Interviewer: The target is kinesin light chain from Rotaria magnacalcarata, possibly a single domain: MLNKCLETQKRSLPDDHPSLVATYSHITLGLSKLHRYSEAFDIGMKALDIATKQLGDEHEQTCYLRAMLKLIADQMELH

The starting nanobody, numbered sequentially, is: QVQLQESGGGLVQPGGSLRLSCAASGTSFEIRSMGWYRQAPGKERELVASITGSGDTIYAESVEGRFTISRDNVKNTLYLQMNSLKPEDTAMYYCRDRDSDSWGQGTQVTVSS

Modelled complex:
């Protein structure tokens, strides 16, 4: 699944993706760059849920989110 | 609004298994984004596993391959199957509903010979 997701990222997938997924993905990345990992993870999980429902679990954006959230989870510190 | 109650903790030997349960109740039975967290004495609370409303899962590296998060939407219950338990898994385990930012009271898991 993960390898297929990464390879899918290299190809053009259907470009029909909702602006909410893009918006939440941007916020997730921004918070992660600010080292606000717990907040990033929470928003990112919301984005992943929407992406799976609206785009499908193999869509390029869904695969990207899943990979990003795994990295954020590995970096998370909860206080 | 959402109320969470964990159960299934206990004392287990290294290499053993436990299954934690988290019963959720409240004003909504919608599919929820939920997770399991743990806190060992003197340490910060950390993510263990998370699941979206649609069923996608994310695991902390330290538990991947050993723990499985799942849920039963009919019973409104979240599960954590813990296999190949190690002493470092000893902690209080908390269930969280991410949508309402609600936490349970926790259930203790102790892995010791």
């Amino acid at each position: 699944m993960l390898n297929k997701c990464l390879e899918t990222q290299k190809r053009s997938l259907p470009d029909d993706h909702p602006s909410l997924v893009a918006t939440y993905s941007h916020i997730t990345l921004g918070l992660s760059k600010l080292h606000r990992y717990s907040e990033a993870f929470d928003i990112g999980m919301k984005a992943l849920d929407i992406a799976t429902k609206q785009l499908g679990d193999e869509h390029e954006q869904t695969c990207y989110l899943r990979a990003m959230l795994k990295l954020i989870a590995d970096q998370m510190e909860l206080h | 609004q959402v109320q969470l109650q964990e159960s299934g903790g206990g004392l287990v030997q290294p290499g053993g298994s436990l299954r934690l349960s988290c019963a959720a109740s409240g004003t909504s039975f919608e599919i929820r984004s939920m997770g399991w967290y743990r806190q060992a004495p003197g340490k910060e609370r950390e993510l263990v596993a998370s699941i979206t409303g649609s069923g996608d899962t994310i695991y902390a590296e330290s538990v991947e391959g050993r723990f499985t998060i799942s849920r039963d939407n009919v019973k409104n219950t979240l599960y954590l199957q813990m296999n190949s338990l190690k002493p470092e898994d000893t902690a209080m385990y908390y269930c969280r509903d991410r949508d309402s930012d609600s936490w349970g009271q926790g259930t203790q898991v102790t892995v010791s010979s």

Designer: Every structure and binding outcome here is computed, not measured.

Interviewer: What does the binder swap T52R do to target engagement?

Designer: It probably weakens it greatly. The binder's Thr52, in CDR2, rests against the target's Met45, Leu48 and Asp49. With arginine, no reliable complex emerges, perhaps because the long chain lacks room.

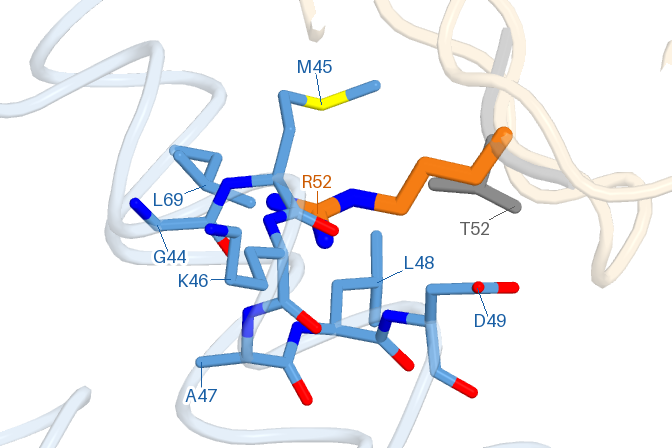
T52R overlaid on the earlier pose near target Met45, Leu48 and Asp49, with the old side chain gray, the new orange and the target blue. Only one of the repeated predictions is pictured each time, with dashes for its possible hydrogen bonds; the text follows the consensus of the predictions, so the two can differ.

Interviewer: True or false: S50Y would favor binding.

Designer: False; it is predicted to disfavor it strongly. Ser50, in CDR2, sits against the target's Phe41 and Met45. The tyrosine mutant finds no convincing placement, suggesting the ring is too bulky.

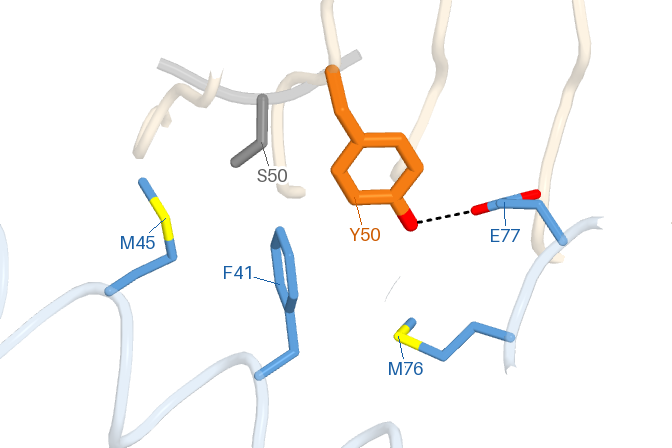
S50Y near target Phe41 and Met45.

Interviewer: If D56A were made, would binding suffer?

Designer: No, it is expected to hold about steady. Asp56, in CDR2, touches the target's Leu48, hydrogen-bonds to its Thr52 and forms a salt bridge with Arg66. Alanine only leans on the first two. Other contacts shift and may compensate, so the bridge seems dispensable. The baseline keeps aspartate.

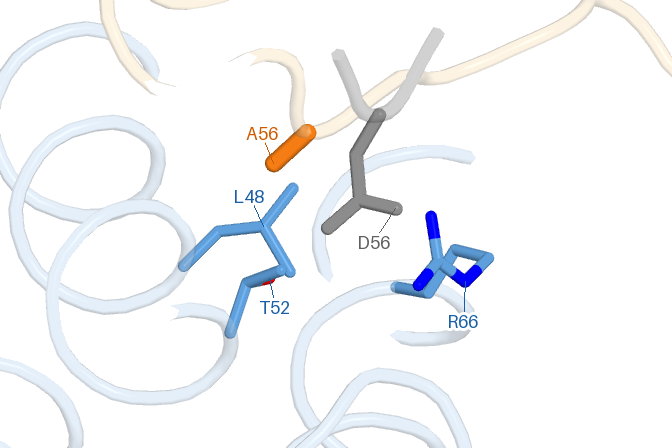
D56A near target Leu48, Thr52 and Arg66.

Interviewer: Predict the consequence of S54F.

Designer: Probably much weaker engagement. Ser54, in CDR2, hydrogen-bonds to the target's Asp49 through backbone and side chain, and touches its Thr52 and Lys53. Phenylalanine yields no dependable pose; a large ring without a hydroxyl likely suits this polar spot poorly.

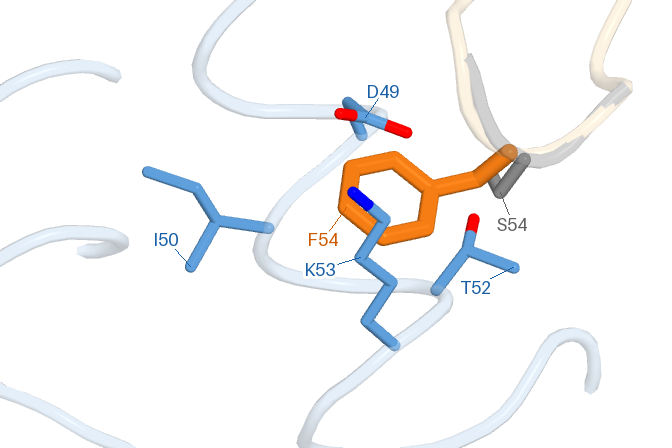
S54F overlaid on the earlier pose near target Asp49, Thr52 and Lys53.

Interviewer: True or false: S33I would favor binding.

Designer: True, and strongly, in the prediction. Ser33, in CDR1, only grazes the target's Met45, whereas isoleucine lies against Met45, Lys46 and Asp49, plausibly filling a gap with hydrocarbon. The binder's Ile58 also reaches Met45, though its Arg98 loses a salt bridge to Asp42. This mutant becomes the baseline.

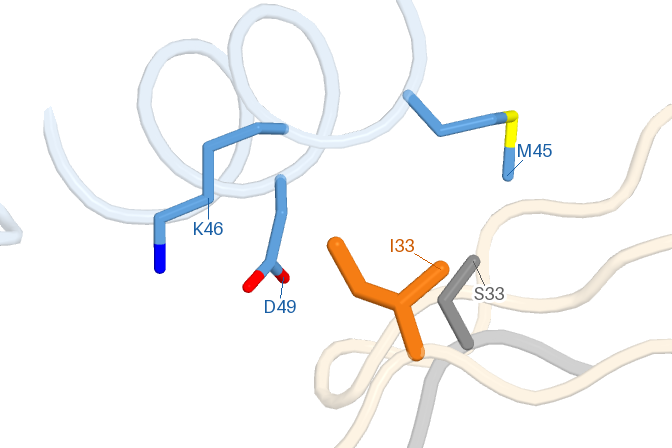
S33I near target Met45, Lys46 and Asp49.

Interviewer: Would binding suffer with R98I?

Designer: Yes, the predicted loss is large. Arg98, in CDR3, touches the target's Asp42 and hydrogen-bonds to its backbone. The mutant docks differently, with isoleucine against the target's Ala67, Lys70 and Leu71. Branching next to the backbone may fit the original site badly.

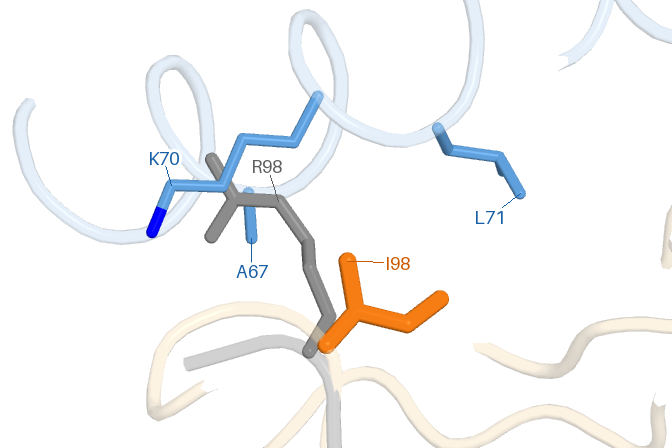
R98I near target Ala67, Lys70 and Leu71, with the old binder overlaid on the new pose.

Interviewer: What do you predict for G53Y?

Designer: Much weaker engagement. Gly53, in CDR2, makes a backbone hydrogen bond to the target's Asp49. Tyrosine keeps it, and the binder's Arg32 and Arg98 even gain salt bridges, so the contacts don't explain the drop.

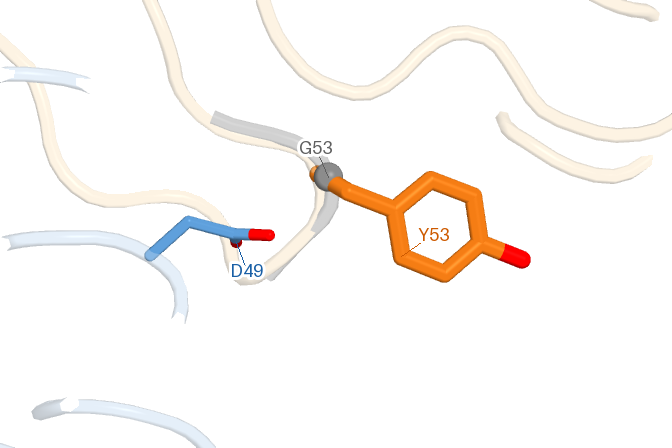
G53Y near target Asp49.

Interviewer: True or false: S50M would favor binding.

Designer: False; predicted binding falls sharply. Methionine might complement the target's greasy Phe41 and Met45, which serine touches, but no trustworthy pose results. As with tyrosine, space is the likely limit.

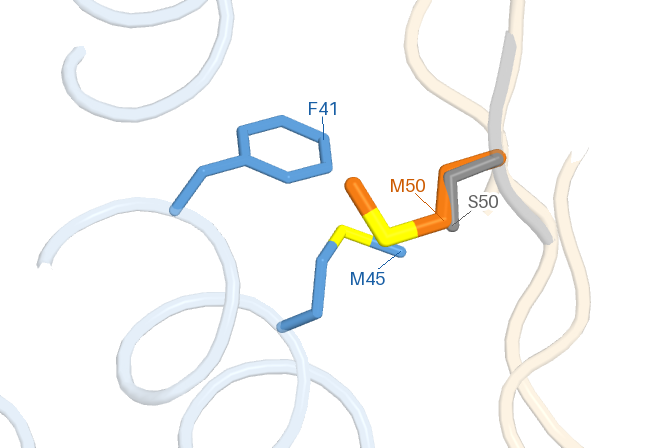
S50M overlaid on the earlier pose near target Phe41 and Met45.

Interviewer: If D99N were made, would binding suffer?

Designer: Yes, badly, according to the model. Neither side chain at this CDR3 position contacts the target consistently. The binder's Ala60 loses touch with the target's Glu77, but that hardly explains the result.

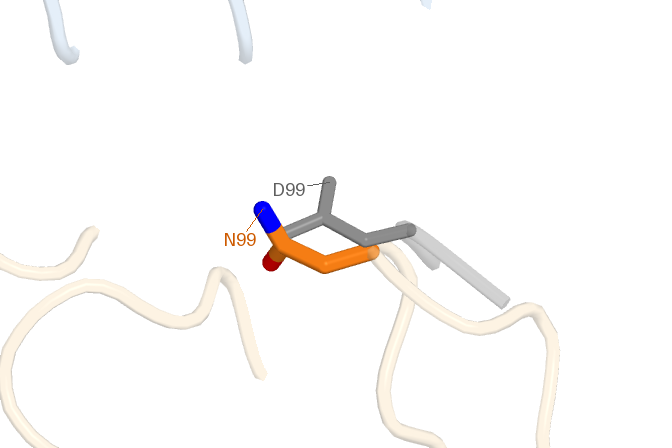
D99N, with no target residue close enough to draw.

Interviewer: Predict the consequence of S54D.

Designer: Probably far weaker engagement. Aspartate still touches the target's Thr52 and Lys53 and bonds to the latter's backbone. However, serine's hydrogen bonds to the target's Asp49 give way to neighboring negative charges, which likely repel.

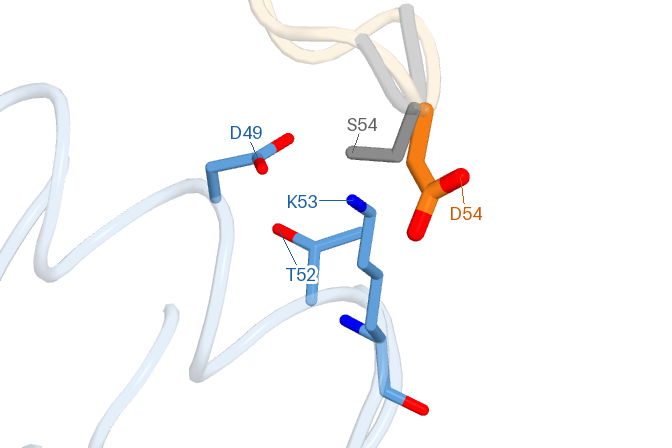
S54D near target Asp49, Thr52 and Lys53.

Interviewer: True or false: S54N would favor binding.

Designer: False; it is predicted to disfavor it heavily. Asparagine also touches the target's Thr52 and Lys53 but loses the bonds to Asp49. It is neutral, so repulsion cannot be the whole story at this position. Serine's small size and hydroxyl seem to matter in this baseline.

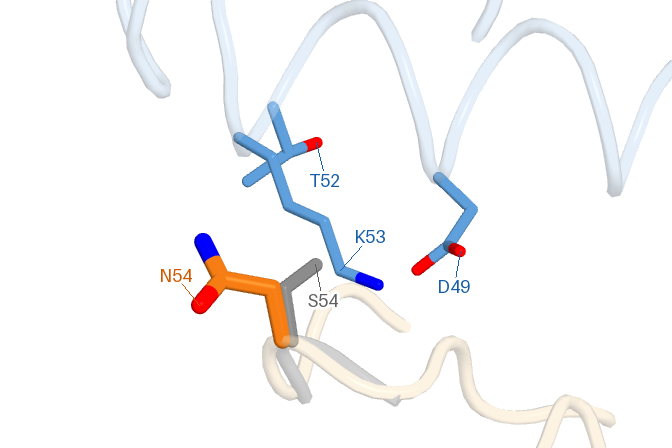
S54N near target Asp49, Thr52 and Lys53.

Interviewer: Would binding suffer with R98L?

Designer: No, predicted binding improves. Leucine gives up arginine's hydrogen bond to the target's Asp42 backbone but nestles against Phe41, Asp42 and Met45. It branches farther out than isoleucine, which may let it cover this hydrophobic patch. It joins S33I in the baseline.

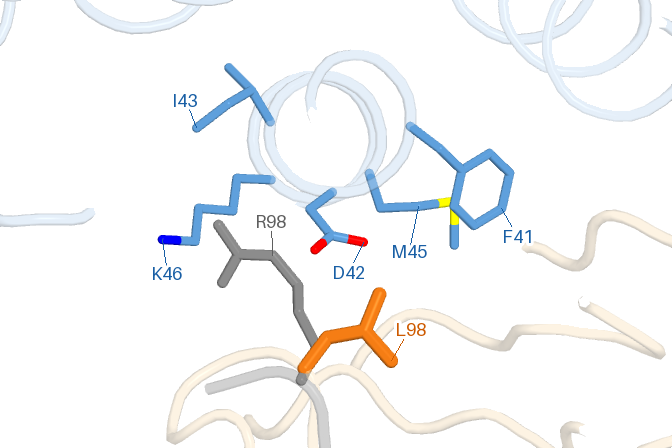
R98L near target Phe41, Asp42 and Met45.

Interviewer: What would L98K do to engagement?

Designer: Probably weaken it. Lysine retains contact with the target's Asp42 but leaves Phe41 and Met45. Covering those two appears more valuable than placing a positive charge near the acid.

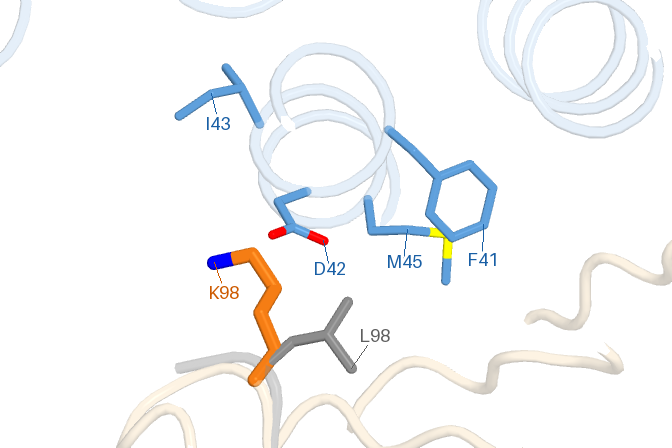
L98K near target Phe41, Asp42 and Met45.

Interviewer: True or false: D56Y would favor binding.

Designer: False; the computed penalty is large. Aspartate contacts the target's Leu48, Thr52 and Arg66, while tyrosine leaves the complex without a credible arrangement. Since alanine is tolerated, bulk is a likelier cause than lost charge.

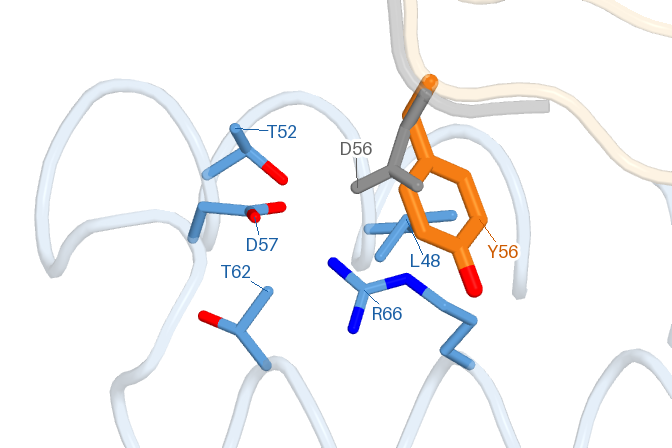
D56Y overlaid on the earlier pose near target Leu48, Thr52 and Arg66.

Interviewer: If G53S were made, would binding suffer?

Designer: No, it is expected to improve. Serine keeps glycine's backbone bond to the target's Asp49 and adds hydrogen bonds to Asp49 and Lys53. The binder's Ser54 releases Asp49, so the compact hydroxyl seems to take over that role, as tyrosine's does not. The baseline adopts it.

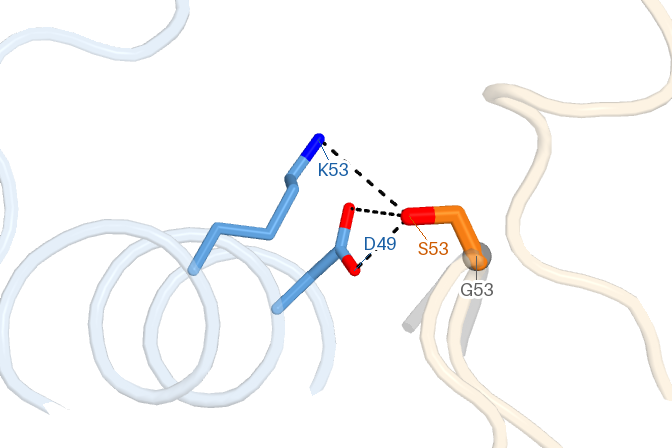
G53S near target Asp49 and Lys53.

Interviewer: Predict the consequence of E30S.

Designer: Probably much weaker engagement. Neither residue at this CDR1 position has a lasting target contact. Yet the binder's Ser53 loses its bond to the target's Lys53, and its Leu98 leaves Asp42. The effect may be indirect, through loop shape.

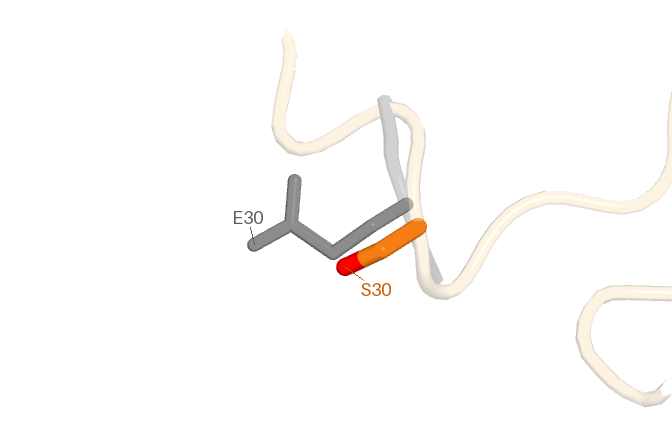
E30S, with the old binder overlaid on the new pose and no target residue close enough to draw.

Interviewer: True or false: I58L would favor binding.

Designer: False; modelled binding drops steeply. Ile58, in CDR2, spans the target's Phe41, Met45, Leu48, Arg66 and Leu69. Leucine keeps Phe41 and Leu69 and gains Lys70 but loses the rest, while the binder's Leu98 slips off Phe41. These side chains are isomers, so shape is the probable cause.

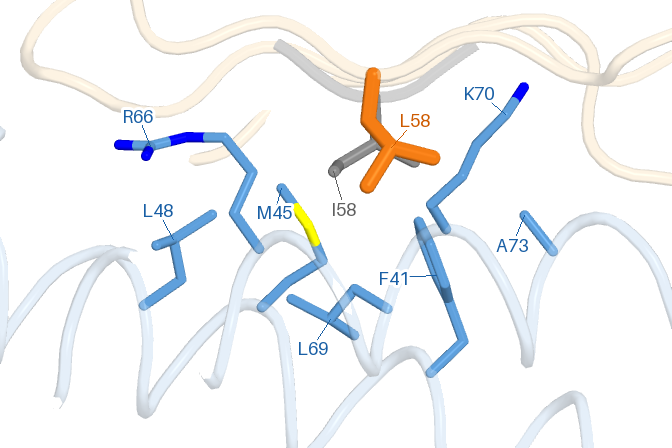
I58L near target Phe41, Met45, Leu48, Arg66, Leu69 and Lys70.

Interviewer: Would binding suffer with I33S?

Designer: Yes, severely, by prediction. Isoleucine covers the target's Met45, Lys46 and Asp49; serine just brushes Met45 and Asp49. The binder's Ile58 and Leu98 lose contacts too, suggesting that Ile33 helps seat its neighbors.

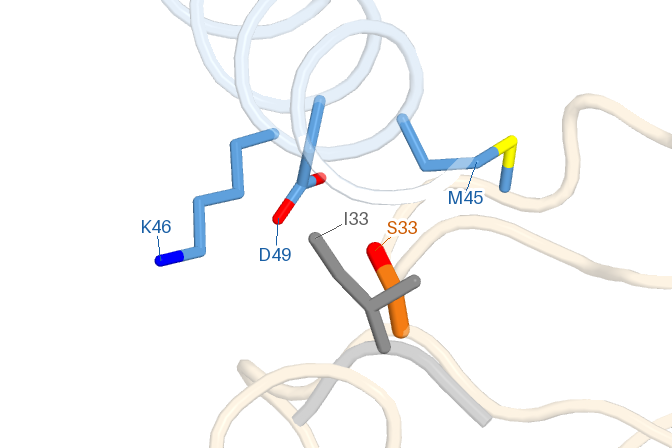
I33S near target Met45, Lys46 and Asp49.

Interviewer: Which design comes out best?

Designer: The one carrying S33I, G53S and R98L, predicted to bind far better than the start: QVQLQESGGGLVQPGGSLRLSCAASGTSFEIRIMGWYRQAPGKERELVASITSSGDTIYAESVEGRFTISRDNVKNTLYLQMNSLKPEDTAMYYCRDLDSDSWGQGTQVTVSS

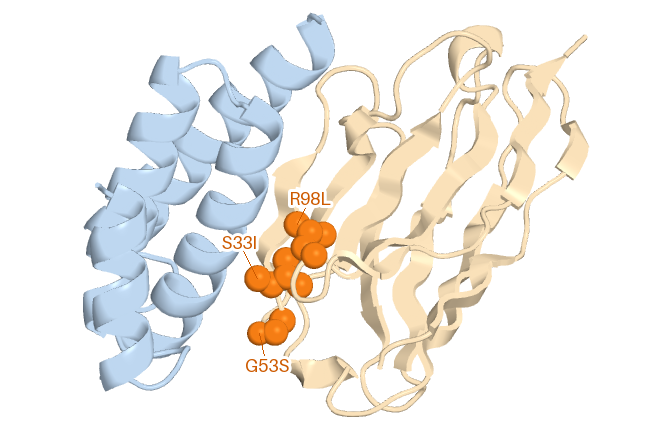
The final complex, with the target pale blue, the binder pale orange and the changed side chains as orange spheres.

Interviewer: What does this target want from a binder?

Designer: The predictions favor well-fitted hydrophobic side chains on its helical surface around Phe41, Met45 and Leu48, supplied by the binder's Ile33, Ile58 and Leu98, alongside framework Leu47. Branching matters: isoleucine at 58, leucine at 98.

They also favor small hydroxyl residues at binder positions 52 to 54, around the target's Asp49 and Lys53. The binder's Arg96 and Glu64 form salt bridges with the target's Asp42 and Lys70, though no mutant tests their worth.

They disfavor bulk at binder positions 50, 52, 53, 54 and 56, aspartate or asparagine at 54, and positive charge in place of Leu98. Glu30 and Asp99 look best left alone, despite having no steady contact with the target.